A strand with backbone groups available for pairing, a largely hydrophobic helix face, and loops bearing polar and charged side chains: a binder at this site had to suit all three at once. The site belongs to the aspartyl protease inhibitor of Toxocara canis, and the starting design was a 65-residue minibinder with four strands and a helix. Every structure and outcome described here came from a model's prediction, not from an experiment.

Target sequence: MHLKKHEGFLKPGLQDGNKLYLGDILIRNLTKNDELLKKAYDEQVSEYNEKLKGVNELVRKGEKAVNVPQPPLIPKYCRDYDTTEFLFDGCVVLNSKVYVNGTEKRHLSPEEVDQMRKFINDTIDFLDYQNRIYQKGSGLEAALAIAAVQQPERPKISC

Starting binder: MKILRMRFFRYDGERYIAVFYRSPDGKYYATVFSNGKSVTLPVPSDDPEDMEEAFRRALRELRRL

Predicted starting complex, target first:
């Protein structure tokens, strides 16, 4: 198992500070306006992390967690892309394109897009159900309730 | 609910799906599932190392069920 440092997110400027990546795949250069938005976002992330340290310290001391911060919104220039990374054995799917060893090989077919869309929706439904069950409690009864629903069926993607 | 990454893999002859996501409460989680069983663990951040550690622990716990 291996892990790339910037894998799985749009992390503007990860390699040279002025480029937008989707995982390891270069999308485009950042504009001057994009760089201003990135700077503002980075500052918000820093502030969020500092607040989270304070909350974690309270919890470590056995105190009630108060003033739990919300993570900042991703920059506007990232919001038009599907940033979700789908890692299969033999390829990666990003933004409806199939990549092998970092090289775009093809687009998903309409049927493959439909299967991916269905799978994503089924996964969201499953995770939402799981979240509702855990809000009511944890333990064996919760585990049995979650096990009783059908898990999402993996999409058939040809690498 | 915002799905960040999905991984489809085989381990020891079984197929697994791992999902990394941010829930509506703003926290990060990893869920690994296979064959009607699943394990969900919190992830401290969206840092790749935190995601990978949570994945390994969730898979280990799932395989013990």
């Amino acid at each position: 198992m291996h892990l790339k440092k910037h894998e799985g997110f749009l992390k503007p400027g990860l390699q040279d500070g002025n480029k937008l990546y989707l995982g390891d795949i270069l999308i485009r250069n950042l504009t001057k306006n994009d760089e201003l938005l990135k700077k503002a976002y980075d500052e918000q992330v820093s502030e969020y992390n500092e607040k989270l340290k304070g909350v974690n310290e309270l919890v470590r001391k056995g105190e009630k967690a108060v003033n739990v911060p919300q993570p900042p919104l991703i920059p506007k220039y990232c919001r038009d892309y599907d940033t979700t990374e789908f890692l299969f054995d033999g390829c990666v799917v990003l933004n409806s394109k199939v990549y092998v060893n970092g090289t775009e090989k093809r687009h998903l077919s309409p049927e493959e897009v439909d299967q991916m869309r269905k799978f994503i929706n089924d996964t969201i439904d499953f995770l939402d159900y799981q979240n509702r069950i855990y809000q009511k409690g944890s333990g064996l009864e919760a585990a049995l309730a979650i096990a009783a629903v059908q898990q999402p069926e993996r999409p058939k993607i040809s690498c | 609910m915002k799905i960040l990454r999905m991984r489809f893999f085989r381990y020891d002859g079984e197929r697994y799906i791992a999902v990394f996501y941010r829930s509506p409460d703003g926290k990060y989680y990893a869920t690994v599932f296979s064959n009607g069983k699943s394990v969900t663990l919190p992830v401290p951040s969206d840092d790749p190392e935190d995601m990978e550690e949570a994945f390994r622990r969730a898979l280990r716990e799932l395989r013990r069920l």

Each variant was built on the running best, initially the starting design, and compared with it. Substitutions always refer to the binder, and target residues are marked as such.

The first variant, R7→D/F55→T, was predicted to bind as tightly as the running best. R7, on the binder's first strand, had formed a salt bridge with target E7. Aspartate gave this up but still lay against target L87, suggesting that the charge pair was dispensable. Helix position 55 had no lasting target contact either way.

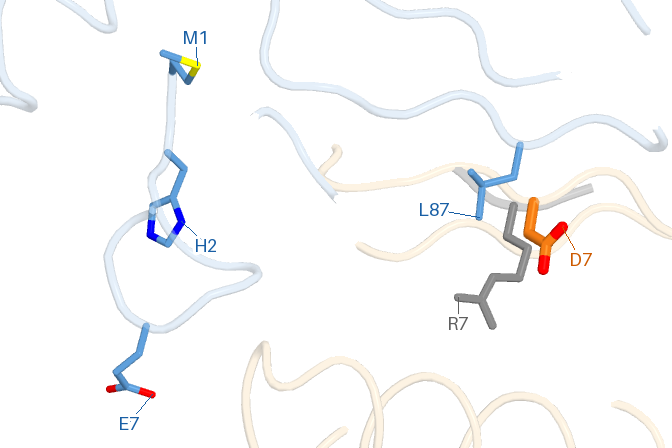
R7→D near target E7 and L87, with the old side chain gray, the new one orange and target residues blue. Here and below, any dashes link polar atoms that lie close in one sampled model; only those that persist from model to model count as bonds in the text.

Next, I3→V/I17→V was examined, and predicted binding was greatly diminished. I3, on the first strand, had rested on target T123 and I124, and I17, on the second, against target F119 and R154. Each valine removed a carbon from a packing side chain, which may have left gaps, but the variant could not be placed reliably enough to tell.

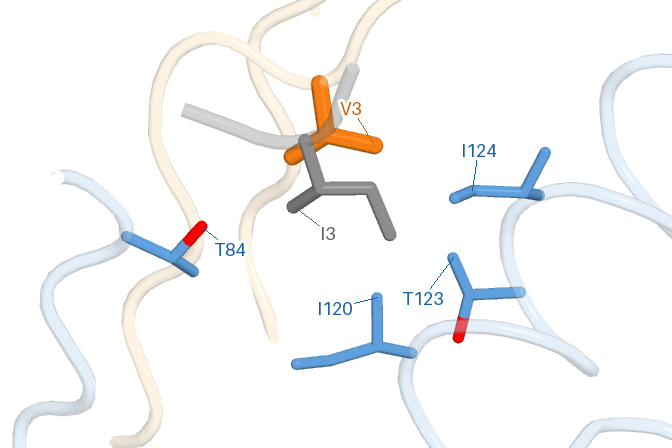
I3→V with target T84, I120, T123 and I124.

The V19→Y/T31→Y variant was expected to bind less avidly than the running best. Small side chains on the second and third strands had met target T123 and L127, respectively. The tyrosines reached further, to target F119 and F126 among others, and both hydrogen-bonded to target Q151. However, binder I17 lost its packing and binder F8 left target F86, so the rings may have crowded out established contacts.

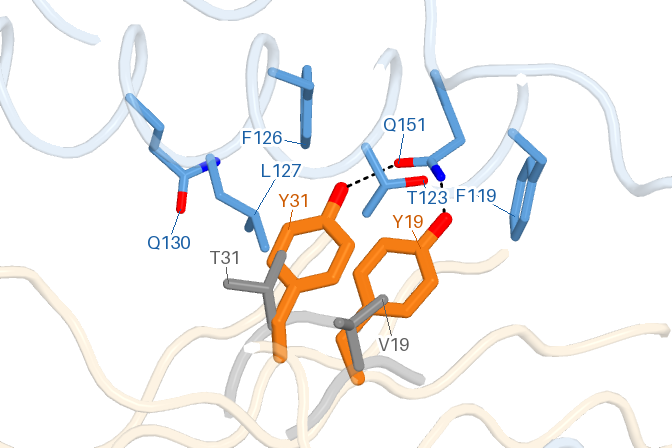
V19→Y/T31→Y among target F119, T123, F126, L127, Q130 and Q151.

Calculations indicated that L4→K/S38→I disfavored complex formation. L4 had paired backbone to backbone with target E85, whereas lysine only grazed it. On the fourth strand, isoleucine met target F126 as serine had. Weakened strand pairing was a plausible cause, though neither substitution was tested alone.

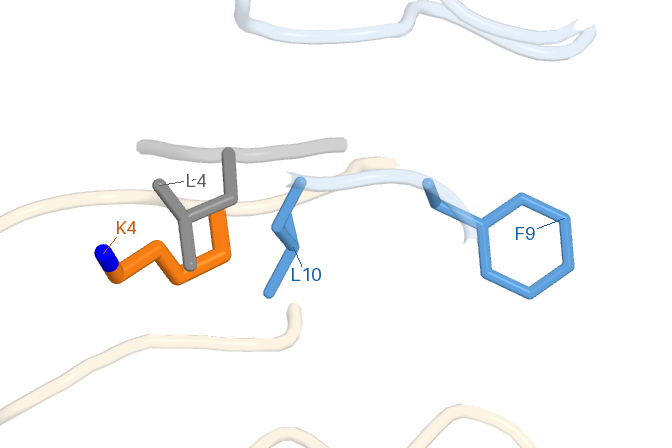
L4→K beside target F9 and L10.

For R7→N/E49→M, predicted affinity stayed level. Neutral asparagine, like aspartate, kept the contact with target L87 and dropped the salt bridge to target E7. Neither residue at helix position 49 engaged the target steadily.

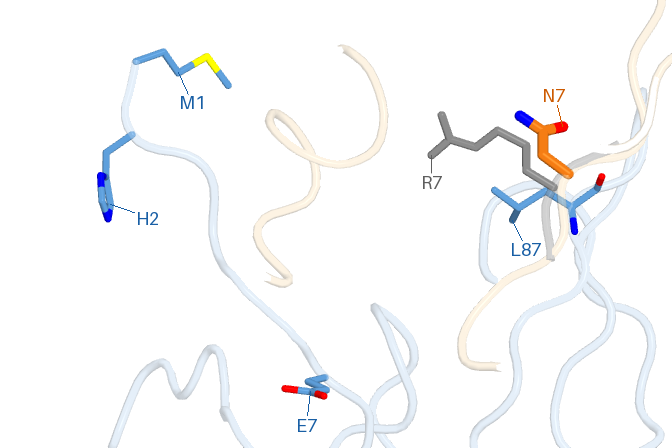
R7→N near target E7 and L87.

The variant F33→H/E49→Y was modelled as a looser binder than the running best. F33, on the third strand, had lain against target Q151 and P152. Histidine hydrogen-bonded to that glutamine but left the proline, and the backbone of binder G36 and K37 lost its bonds to the glutamine. The polar ring may have competed with the backbone for this partner. Position 49 stayed clear of the interface.

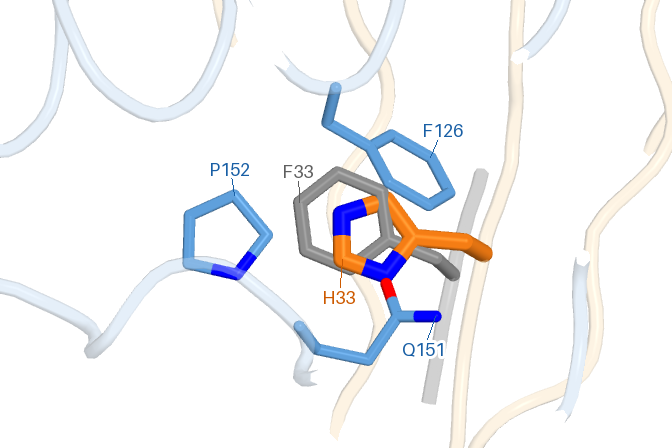
F33→H with target F126, Q151 and P152.

When K2→R/F55→T was examined, predicted binding was unaffected. Arginine, like lysine, only brushed target T83 from the start of the first strand, and position 55 again had no steady partner.

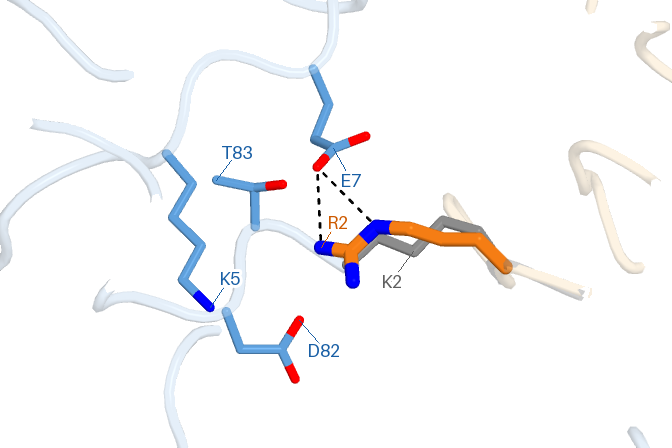
K2→R near target D82 and T83.

R22→S/G36→I was expected to hold the target less avidly. Serine gave up the contact between the second strand and target P71, and isoleucine lost the backbone hydrogen bond from loop position 36 to target Q151. The binder shifted: its S34 backbone bonded to that glutamine, and its F33 left target P152. Glycine allows backbone angles that isoleucine resists, which may have mattered in this turn.

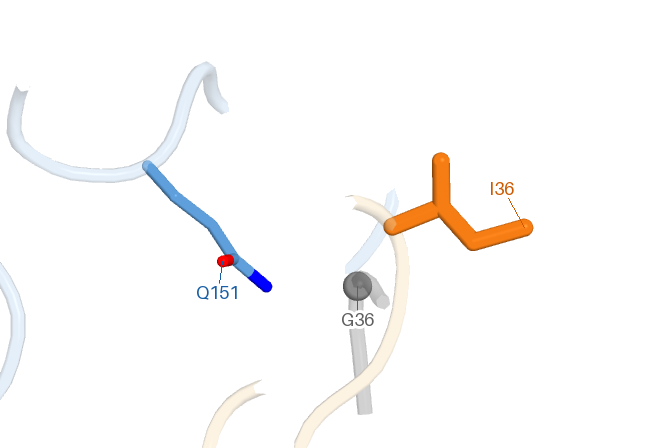
G36→I beside target Q151.

The calculations found L4→I/Y28→L neutral toward complex formation. Unlike lysine, isoleucine preserved the backbone pairing with target E85, in keeping with its preference for strands. Y28, on the third strand, had only skimmed target P71, so leucine had little to lose.

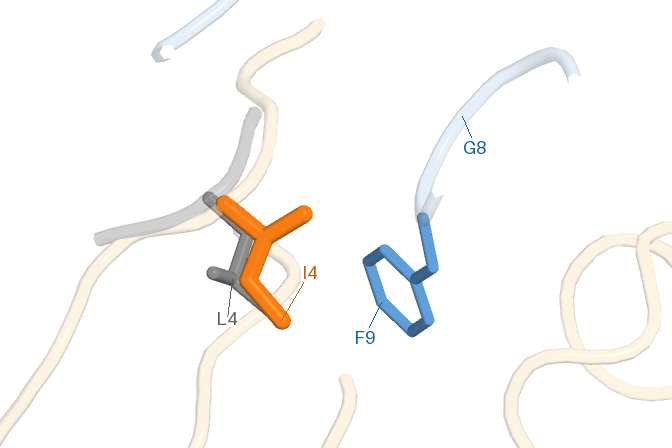
L4→I beside target G8 and F9.

With R7→F/I17→Y, predicted affinity went down. Phenylalanine traded the salt bridge for contact with target L3, keeping target L87. Tyrosine retained target F119 but moved from target R154 to P152, which binder F33 vacated, and binder F8 left target F86. Since position 7 had tolerated other changes, crowding at 17 seemed the likelier cause.

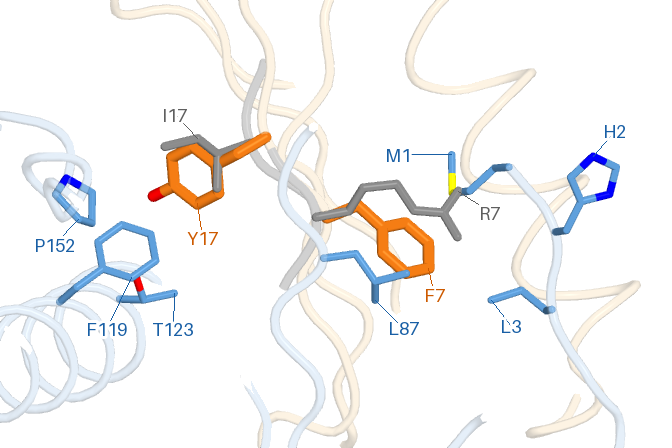
R7→F/I17→Y with target L3, L87, F119 and P152.

R7→K/S38→R gave a binder predicted to be looser than the running best. Lysine kept target L87 but not the salt bridge, a loss tolerated before. Arginine at 38 stayed against target F126 and reached target I146. Both enlargements of S38 had now accompanied a decline, hinting at limited room, although the contacts did not explain it.

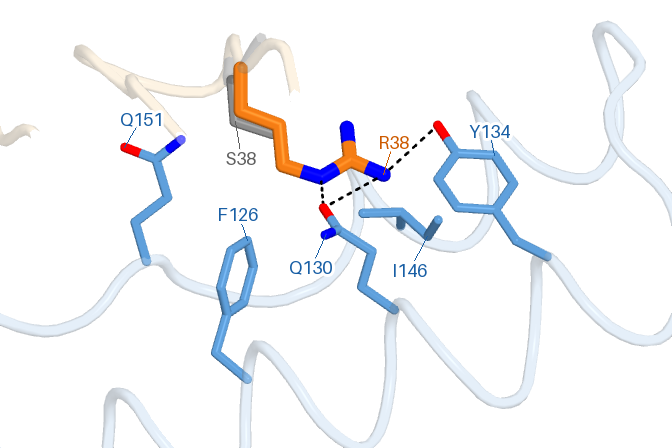
S38→R with target F126, Q130 and I146.

R15→E/P24→D was examined next. Predicted binding was enhanced, and this variant became the running best. R15, on the second strand, had held a positive charge close to target R154, and glutamate turned that likely repulsion into a salt bridge. Binder F33 also gained target F126. Loop position 24 had no regular partner, making the charge reversal the more probable contributor.

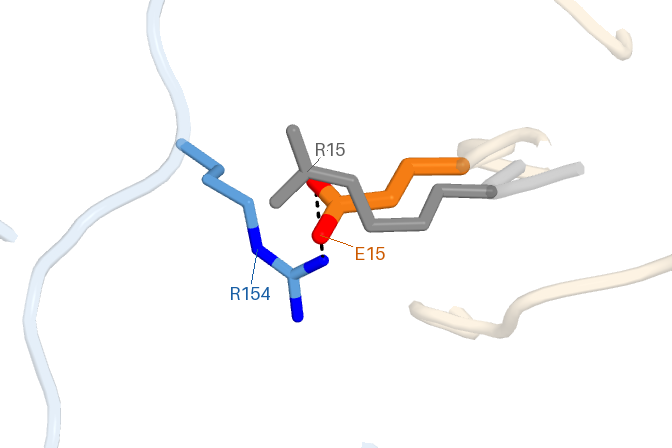
R15→E beside target R154.

The I3→S/F20→W variant was expected to bind far less avidly than this running best. I3 had combined a backbone hydrogen bond to target T84 with packing on the target helix. In a shifted complex, serine instead met target F9 and bonded to its backbone. Position 20, on the second strand, made no lasting contact. A small polar residue probably could not anchor position 3, though tryptophan might also have disturbed the fold.

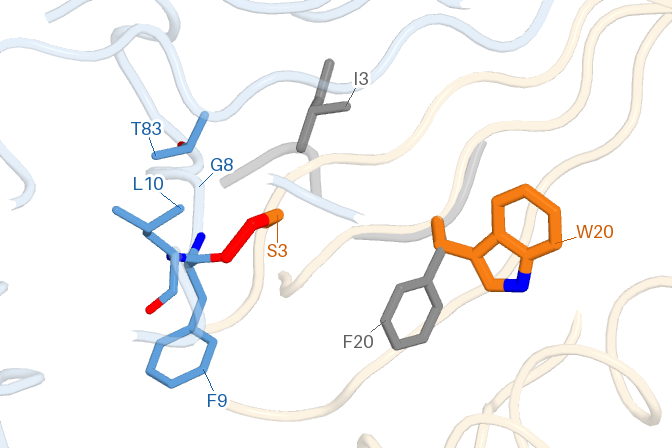
I3→S/F20→W with target G8, F9, L10 and T83, the old binder laid onto the new pose.

Calculations indicated that I3→L/L59→F favored complex formation, and it became the running best. Leucine kept the bond to target T84 and the packing on target T123 and I124, and added target I120, while binder M6 left target T123. Branching further from the backbone may have fitted this hydrophobic patch better. Helix position 59 stayed out of the interface, though an indirect contribution remained possible.

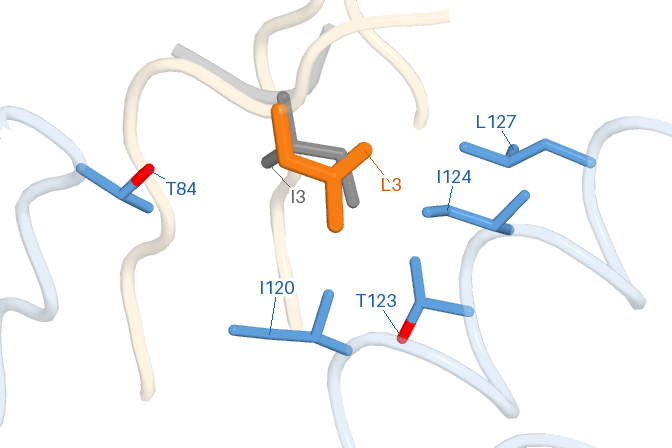
I3→L with target T84, I120, T123, I124 and L127.

For K2→Q/F9→W, predicted affinity held steady. The old first-strand residues had made only glancing contacts, K2 with target T83 and T84 and F9 with target R154, and the new ones made none that lasted. Binder E15 lost its salt bridge, suggesting that removing the repulsion had mattered more than forming the pair.

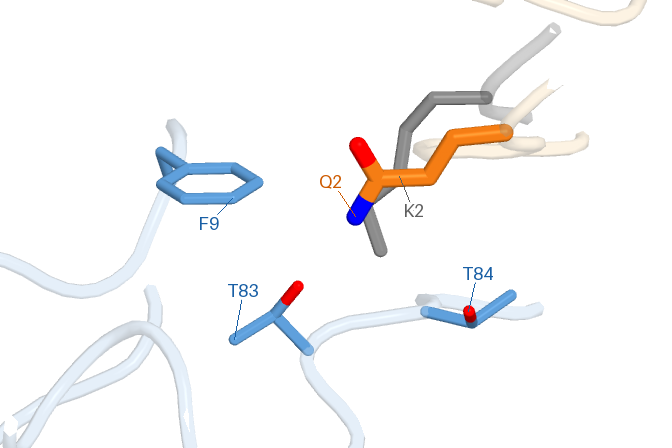
K2→Q near target F9, T83 and T84.

M6→I/K37→R was modelled as an equally tight binder. On the first strand, isoleucine kept methionine's backbone bonds to target E85 and L87 and its packing on target F86 and F119. Position 37, on the fourth strand, bonded to target Q151 through its backbone, which arginine could do equally well.

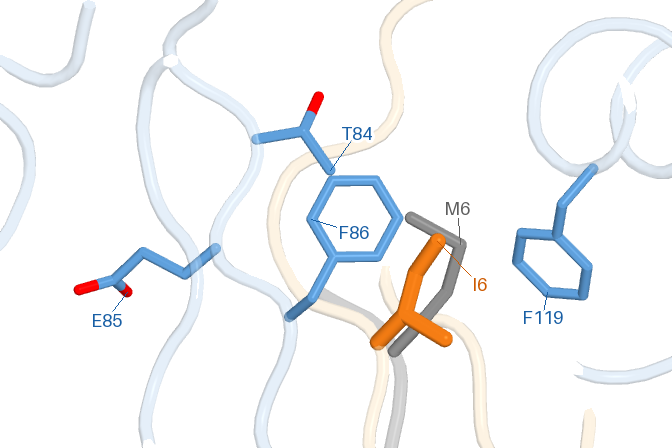
M6→I with target E85, F86 and F119.

R5→Q/R7→Q left predicted binding unaffected. On the first strand, glutamine at 5 replaced a salt bridge to target E85 with a hydrogen bond and dropped the bond to the backbone of target E7. Both glutamines still lay against target L87, and the one at 7 added target M1. Neither position seemed to require a positive charge.

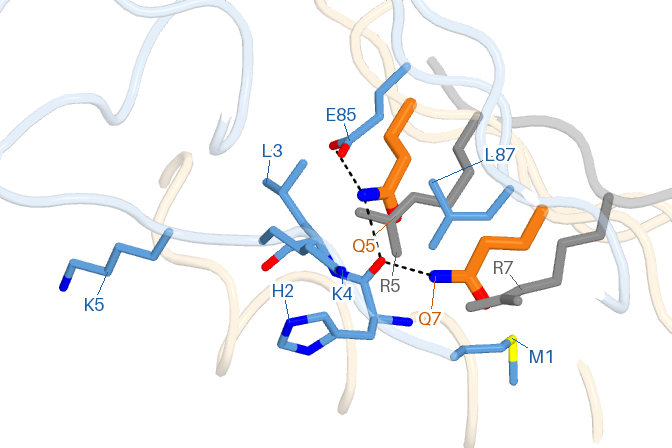
R5→Q/R7→Q with target M1, E85 and L87.

The K2→E/F8→I variant was expected to bind less avidly. F8, on the first strand, had sat among target F86, F88, F119, R154 and P155. Isoleucine kept the backbone pairing with target L87 but lost target F86 and P155, and binder L4 came unpaired from target E85. The smaller side chain probably underfilled this aromatic pocket. Glutamate at 2 found no steady partner, but its charge could also have contributed.

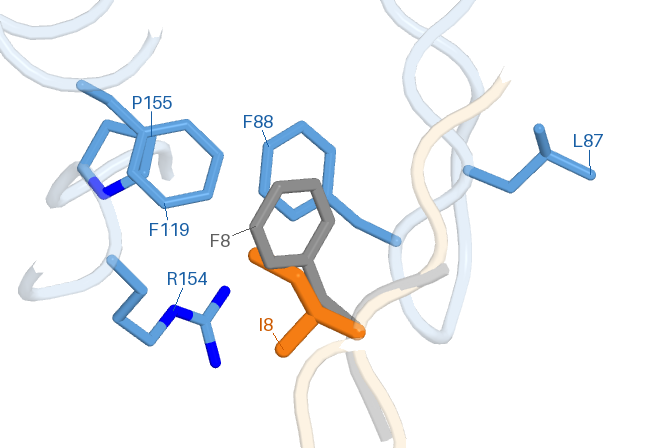
F8→I with target L87, F88, F119, R154 and P155, the old binder laid onto the new pose.

Calculations showed M6→V/T40→Q favoring complex formation, making it the running best. Valine, well suited to strands, preserved methionine's pairing and packing. On the fourth strand, threonine had hydrogen-bonded to target Q130, and the longer glutamine reached target N131 as well. Binder Y21 also bonded to target N131 and binder K2 to target T83, while binder E15 lost its salt bridge. The wider polar network may explain the gain, but the substitutions were not separated.

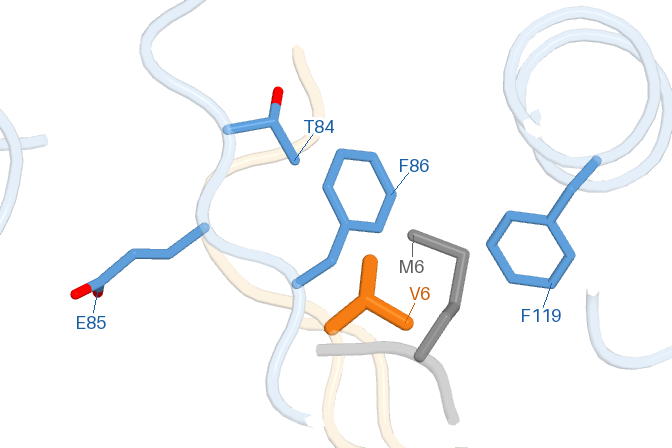
M6→V with target T84, E85, F86 and F119.

That variant was the overall best, combining R15→E/P24→D, I3→L/L59→F and M6→V/T40→Q. It was predicted to bind far better than the starting design, with a confidently modelled interface.

Final binder: MKLLRVRFFRYDGEEYIAVFYRSDDGKYYATVFSNGKSVQLPVPSDDPEDMEEAFRRAFRELRRL

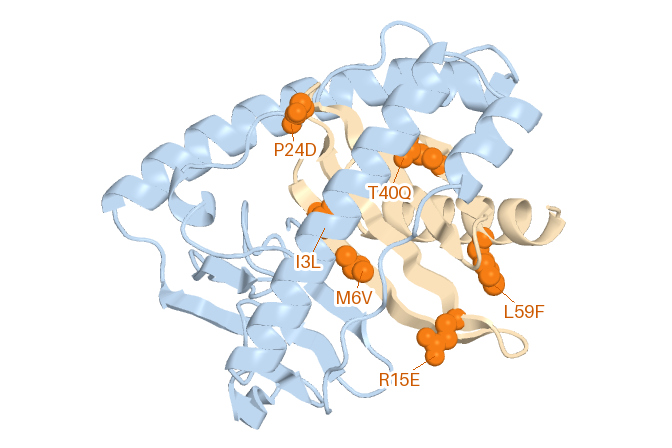
The whole final complex, with the target pale blue, the binder pale orange and side chains that differ from the start as orange spheres.

The predictions favored a first strand bonded through its backbone to target T84, E85 and L87, with leucine or isoleucine at binder position 4. Its packing came from leucine at 3 against target I120, T123 and I124, an aliphatic residue at 6 against target F86 and F119, and phenylalanine at 8 in the aromatic pocket. Across the sheet, they favored keeping I17, V19 and T31 against the target helix, and F33 and G36 beside the loop bearing target Q151. Toward the edges, the best design had glutamate at 15 near target R154, serine at 38, and glutamine at 40 reaching target Q130 and N131.

Binder positions 2, 5 and 7 tolerated losing their positive charge. Since substitutions came in pairs, the cautions remained inferences: the predictions argued against a small side chain at 3, loss of the ring at 8, tyrosines at 17, 19 or 31, bulk at 36 or 38, and a positive charge facing target R154. New hydrogen bonds did not appear to compensate when established packing or backbone bonds were displaced.